# Nanobody design against a Streptococcus equi YopX family protein

The target is a YopX family protein from Streptococcus equi.

Target sequence: MNKEFRVWDSLCKEMNLVEIINYEDSKIYPFCKEGFKRIMHFDEAVLMQLAYYDDNVVIYDKDILRDSNSGKLGVVVYSYKHCVWKVITQTKDELLFDWLDCDVVGNAYENPELLKGIW

Starting nanobody, numbered sequentially rather than by an antibody scheme: EVQLVESGGGLVQPGGSLRLSCAASGYTFSFDVMGWYRQAPGKGREFVAAILFGGSPVYADSVKGRFTISRDNSKNTVYLQMNSLRAEDTAVYYCAARNWGHPEDKYWGQGTQVTVSS

Nothing here has been tested at the bench: all structures and effects on binding are model predictions.

## CDR1 and CDR2

Trial 1 is V33I+G54W, which per the model probably does not alter affinity. In CDR1, isoleucine rests against the target's Trp119 as valine does. In CDR2, tryptophan reaches the target's Ser10 and Val46 and keeps the backbone hydrogen bond to Trp8, but the loop's bonds to target Lys13 disappear. Gains and losses may cancel, and the starting design remains the current lead.

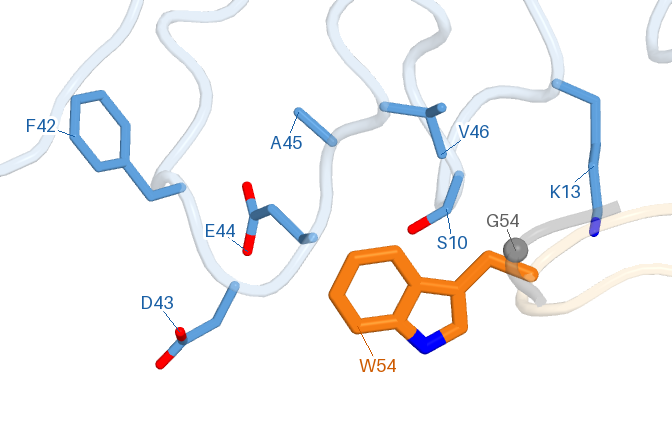
G54W beside target Ser10, Lys13 and Val46, with the old side chain gray, the new one orange and target residues blue. Each close-up shows one of several predicted models, with close polar atoms joined by dashes; the discussion ignores those that don't recur across predictions.

Trial 2, F53V, is as I read the prediction a non-event for binding, and is not kept. Either residue hydrogen-bonds to the target's Tyr109 through its backbone, which suggests the aromatic ring is dispensable.

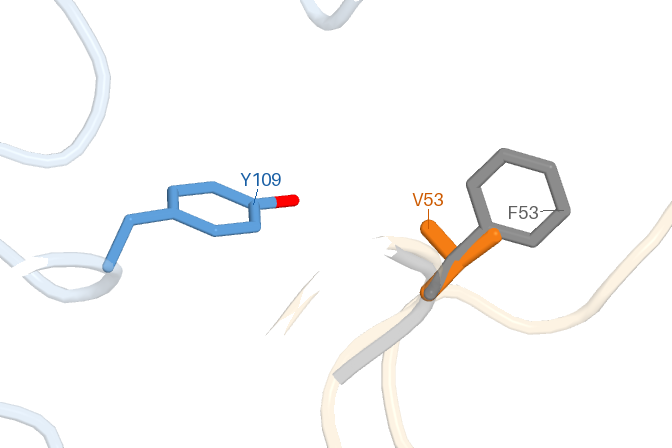
F53V with target Tyr109.

In trial 3, one would expect L52W+Y59P to bind more weakly than the current lead, so it is dropped. The binder's Leu52 lies against the target's Ala108, Tyr109 and Trp119; tryptophan adds Lys62, Val75 and Leu115 but leaves Trp119. Proline at 59 loses the backbone hydrogen bond to target Lys116, and the loop also lets go of Lys13. A bulky ring or a constrained backbone could each unsettle CDR2.

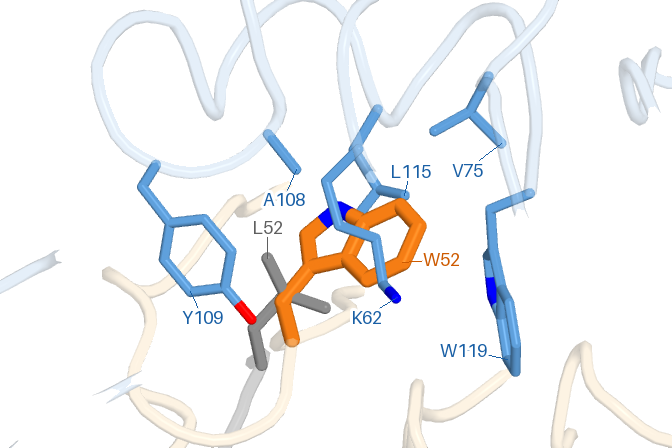
L52W among target Lys62, Val75, Ala108, Tyr109, Leu115 and Trp119.

Trial 4, Y59R, makes for an essentially unchanged binder in the model and is set aside. Arginine only grazes the target's Glu113 and Lys116, and the backbone bond to Lys116 is gone. That bond therefore seems to matter little by itself.

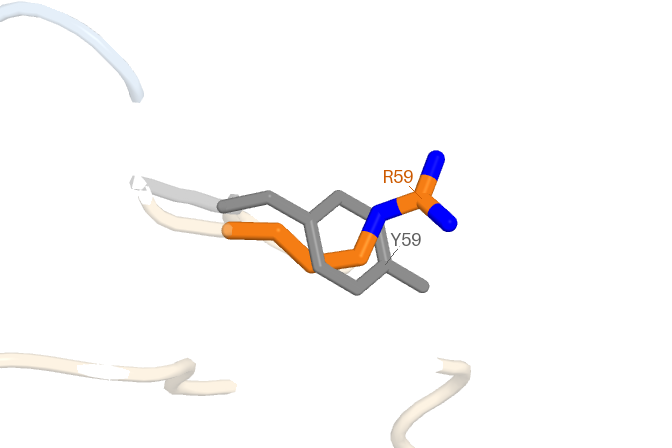
Y59R, with no target residue near enough to be drawn.

Trial 5 tries V58T, which the model suggests leaves affinity about where it is. The binder's Val58 touches target Pro112, Glu113, Lys116 and Trp119, while the similarly shaped but polar threonine keeps only Pro112. A new salt bridge from binder Glu104 to target Lys81 may compensate. Valine stays.

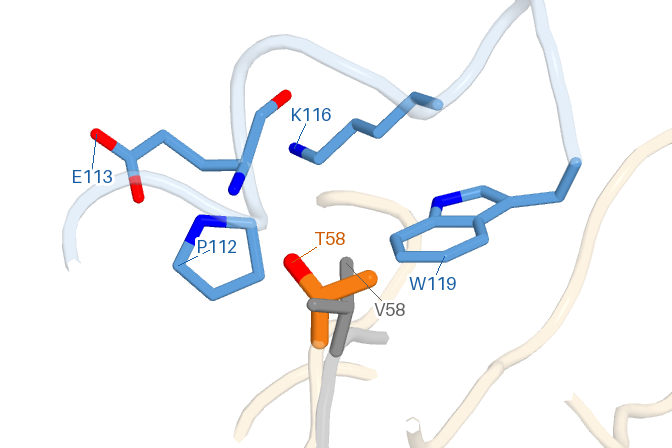
V58T facing target Pro112, Glu113, Lys116 and Trp119.

Trial 6, V58L, looks to me like a loss for predicted binding and is discarded. Leucine trades the target's Trp119 for Leu115, while in CDR3, Arg98 loses its hydrogen bond to target Ile118 and Pro103 leaves target Ser79. The longer side chain may shift how the whole nanobody sits.

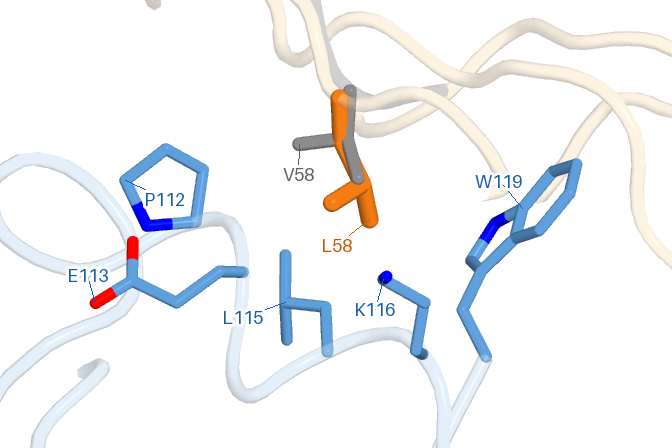
V58L with target Pro112, Glu113, Leu115, Lys116 and Trp119.

Trial 7's Y59D variant would be expected to bind as tightly as the current lead, which stands. Aspartate preserves the backbone bond to the target's Lys116. With aromatic, positive and negative residues faring alike, this side chain appears to contribute little.

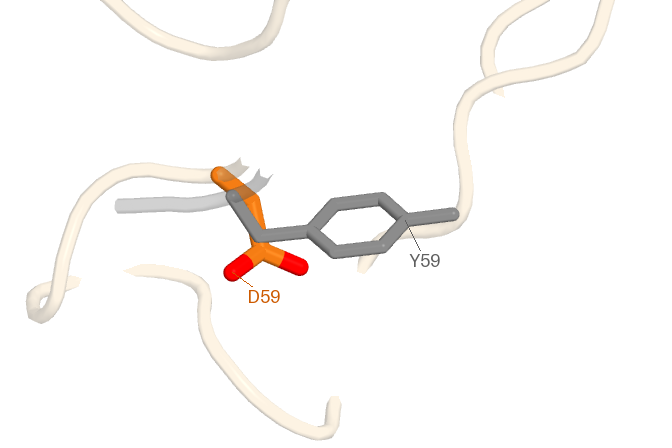
Y59D, with no target residue within drawing range.

## The CDR2 turn and the CDR3 loop

In trial 8, G54L+G101N makes for a better predicted binder and becomes the current lead. Leucine keeps the backbone bond to target Trp8 and settles against Ser10, Glu44, Ala45 and Val46, although the loop's bonds to Lys13 are lost. In CDR3, asparagine retains glycine's backbone bond with target Tyr80, lies against that residue and adds a hydrogen bond to the backbone of Tyr78. Both side chains plausibly use surface that glycine leaves bare, and their contributions cannot be separated.

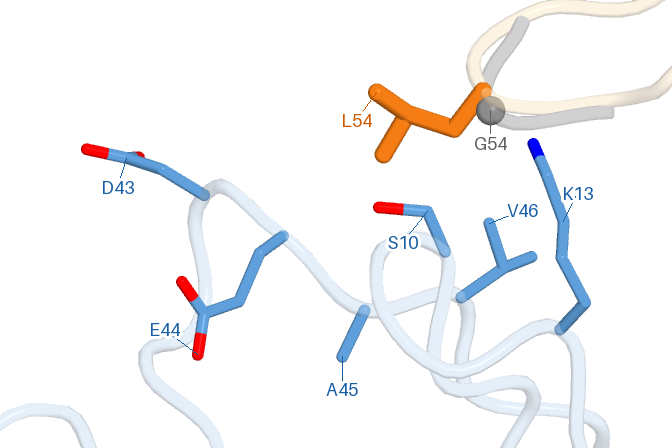
G54L against target Ser10, Glu44, Ala45 and Val46.

Trial 9, L54A+K106R, probably lowers affinity according to the model and is not retained. Alanine recovers the backbone bond to target Lys13 but gives up all of leucine's packing. Arginine at 106, in CDR3, bonds to the backbone of target Trp119 just as lysine does. The lost packing is the more visible explanation, though arginine may share the blame.

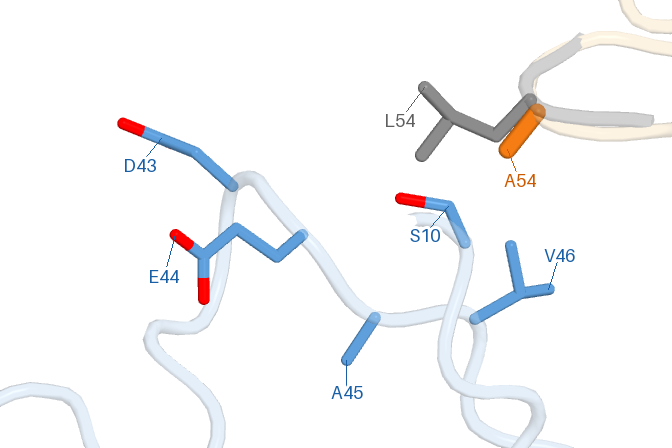
L54A beside target Ser10, Glu44, Ala45 and Val46.

Trial 10, S56T, strikes me as neutral for modelled binding, and serine stays. The added methyl group turns a glancing contact with target Pro112 into a steady one. However, binder Leu52 slips off target Ala108 and Trp119, and binder Phe53 loses its bond to Tyr109, perhaps offsetting the gain.

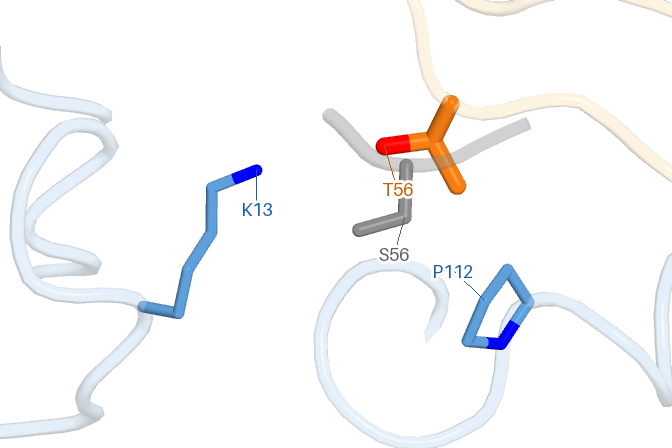
S56T near target Lys13 and Pro112.

In trial 11, one would expect L52G to bind far more weakly, and the current lead holds. Glycine abandons the target's Ala108 and Tyr109 and scarcely reaches Trp119. The binder's Trp100 also loses target Ala108 and Leu115, so Leu52 seems both to fill a hydrophobic patch and to support CDR3.

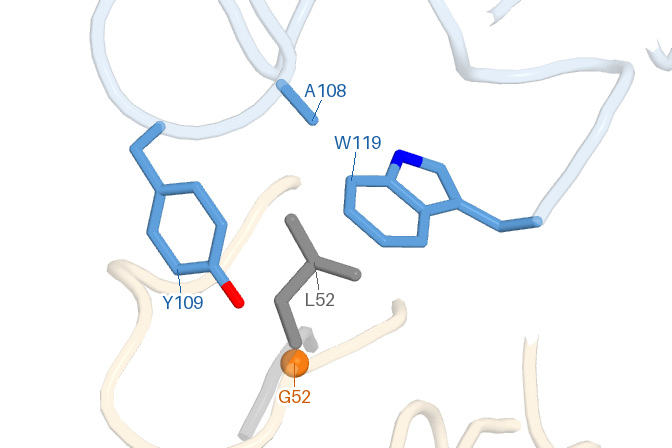
L52G with target Ala108, Tyr109 and Trp119.

Trial 12, G55L+N101F, gives a much worse binder in the model and is dropped. Leucine at 55 reaches target Tyr109 and Pro112, but binder Leu52 loses Ala108. Phenylalanine at 101 still touches target Tyr80, without either hydrogen bond to the backbone of Tyr78 and Tyr80. Losing that polar anchor could explain the result, as could straining a turn that needs glycine's flexibility.

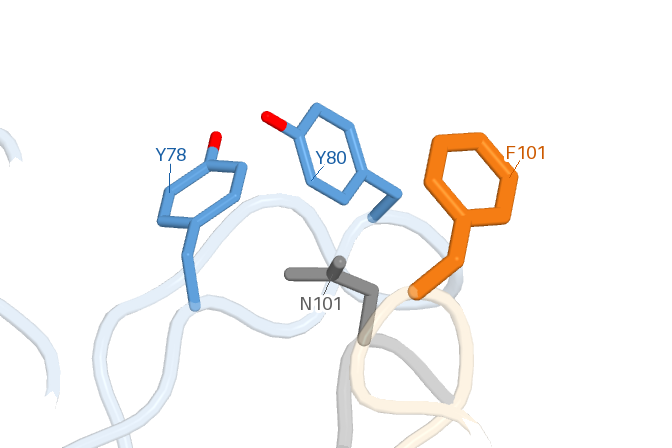
N101F beside target Tyr78 and Tyr80.

## Around the target's Trp119

Trial 13 is V33P, which per the model probably lowers affinity sharply and is rejected. Proline still meets the target's Trp119, but binder Leu52 moves from target Ala108 and Tyr109 to Pro112 and Leu115, and binder Phe53 loses its hydrogen bond. Proline's rigid backbone, lacking an amide hydrogen, may distort the support for CDR2.

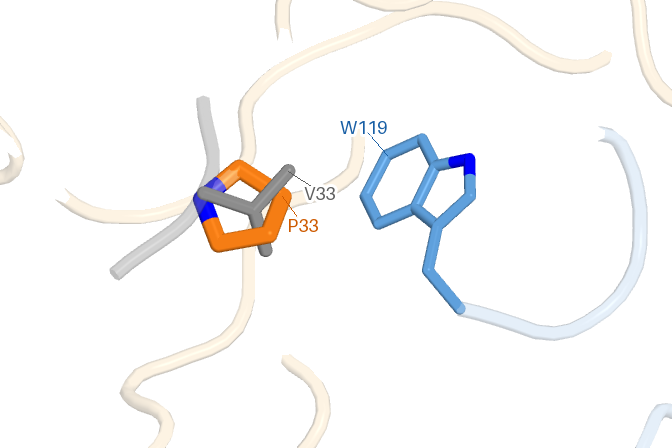
V33P against target Trp119.

Trial 14, F53L+V58I, is to my eye a wash for predicted binding and is not adopted. Leucine at 53 keeps the backbone bond to target Tyr109. Isoleucine at 58 touches target Pro112, Leu115 and Lys116, leaving Glu113 and Trp119. Valine, threonine and isoleucine all branch at the beta carbon, so that shape may be why they are tolerated at 58 while leucine is not.

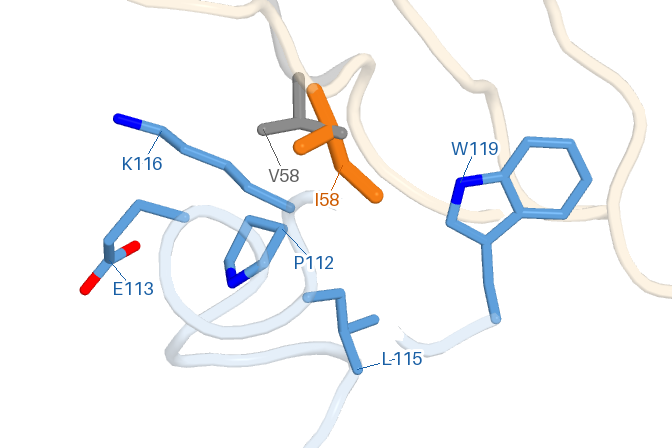
V58I among target Pro112, Glu113, Leu115, Lys116 and Trp119.

In trial 15, V33I alone is expected to bind more tightly than the current lead, and takes its place. Isoleucine keeps the contact with target Trp119, whose other partners change: binder Tyr37 and Ala96 join, while Phe47, Ala50 and Leu52 withdraw. The extra carbon may seat the indole ring more snugly. The same substitution shows no net benefit in trial 1, perhaps masked by G54W or dependent on the substitutions adopted since.

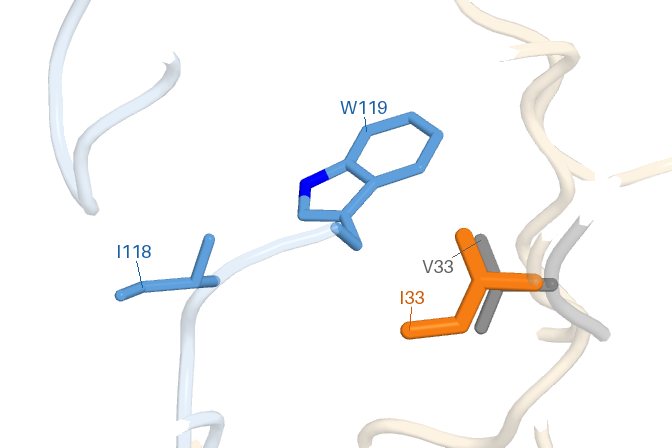
V33I with target Ile118 and Trp119.

## CDR3 and its surroundings

Trial 16, N101V+Y107I, makes for a far poorer predicted binder and is discarded. Valine touches target Tyr80 but loses the bonds to the backbone of Tyr78 and Tyr80, and binder Trp100 comes away from target Ile88 and Ala108. Position 107 goes from brushing target Trp119 to no stable contact. The echo of trial 12 points to the hydrogen bonds at 101, although neither trial isolates them.

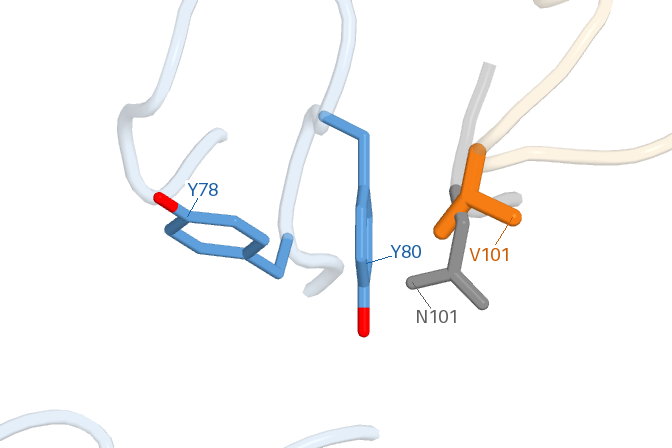
N101V near target Tyr78 and Tyr80.

Trial 17, G55L+K106R, probably cuts affinity steeply, per the model, and is not kept. Leucine at 55 contacts target Trp8, Tyr109 and Pro112, while binder Leu52 loses Ala108 and Tyr109. Arginine at 106 gives up lysine's packing on target Trp119, and binder Arg98 loses its salt bridge to target Asp93. Both G55L variants displace Leu52, which suggests crowding, but K106R also appears only in weaker designs.

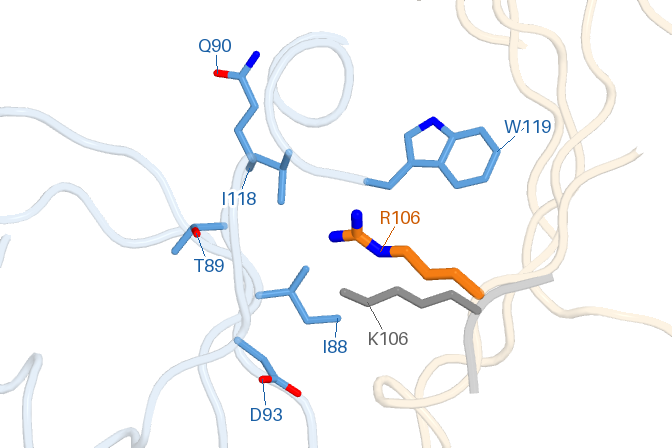
K106R with target Thr89, Gln90, Ile118 and Trp119.

Trial 18, R98W+E104T, is in my reading a setback for computed binding, so the current lead stands. Tryptophan at 98 still touches target Trp119 but forfeits arginine's bond to its backbone, the salt bridge to Asp93 and the contact with Ile88. Threonine at 104 loses glutamate's hydrogen bonds to target Ser79 and His82 and finds no steady partner. Either loss of polar contacts could account for the decline.

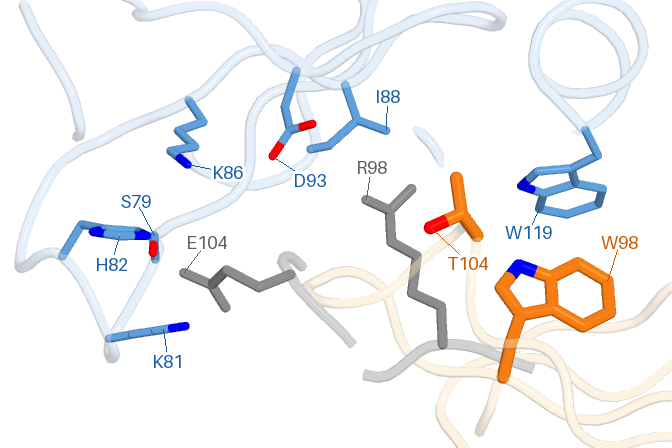
R98W+E104T with target Ser79, Lys81, His82, Ile88, Asp93 and Trp119.

## The whole interface

The best design overall carries V33I+G54L+G101N and is predicted to bind far better than the start, with a confidently modelled interface.

Final sequence: EVQLVESGGGLVQPGGSLRLSCAASGYTFSFDIMGWYRQAPGKGREFVAAILFLGSPVYADSVKGRFTISRDNSKNTVYLQMNSLRAEDTAVYYCAARNWNHPEDKYWGQGTQVTVSS

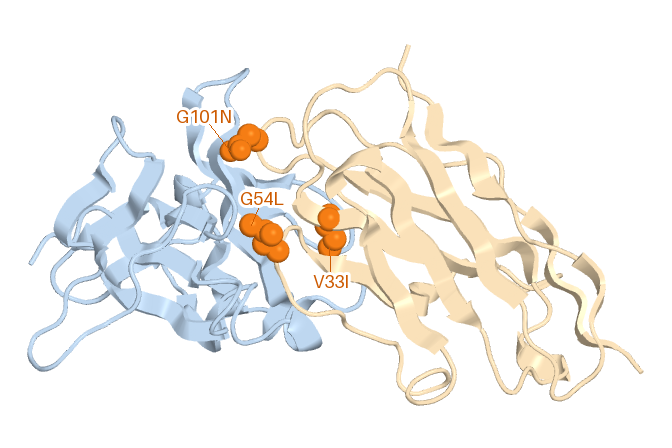
The final complex, with the target pale blue, the binder pale orange and side chains that differ from the start as orange spheres.

The predictions favor a close hydrophobic fit around the target's Trp119, with isoleucine at binder position 33 supported by Tyr37, Ala96, Arg98, Lys106 and Trp108. They favor leucine at 52 on target Ala108, Tyr109 and Leu115, beside the binder's Trp100, which spans target Lys62, Val75, Val77, Ile88 and Ala108. Position 58 prefers a beta-branched residue, while 53, 56 and 59 show some latitude.

On the evidence of paired substitutions, the model also favors leucine at 54 against the target's Ser10 and Glu44 to Val46, and polar anchors in CDR3: Asn101 to the backbone of target Tyr78 and Tyr80, Arg98 to target Asp93, and Glu104 to target Ser79 and His82.

The clearest things to avoid are glycine at 52, proline at 33 and leucine at 58. Tryptophan at 52, leucine at 55, proline at 59, hydrophobic residues at 101 and arginine at 106 are also suspect, though each is seen only in combination. Added contacts seem to help predicted binding only when they leave the existing anchors in place.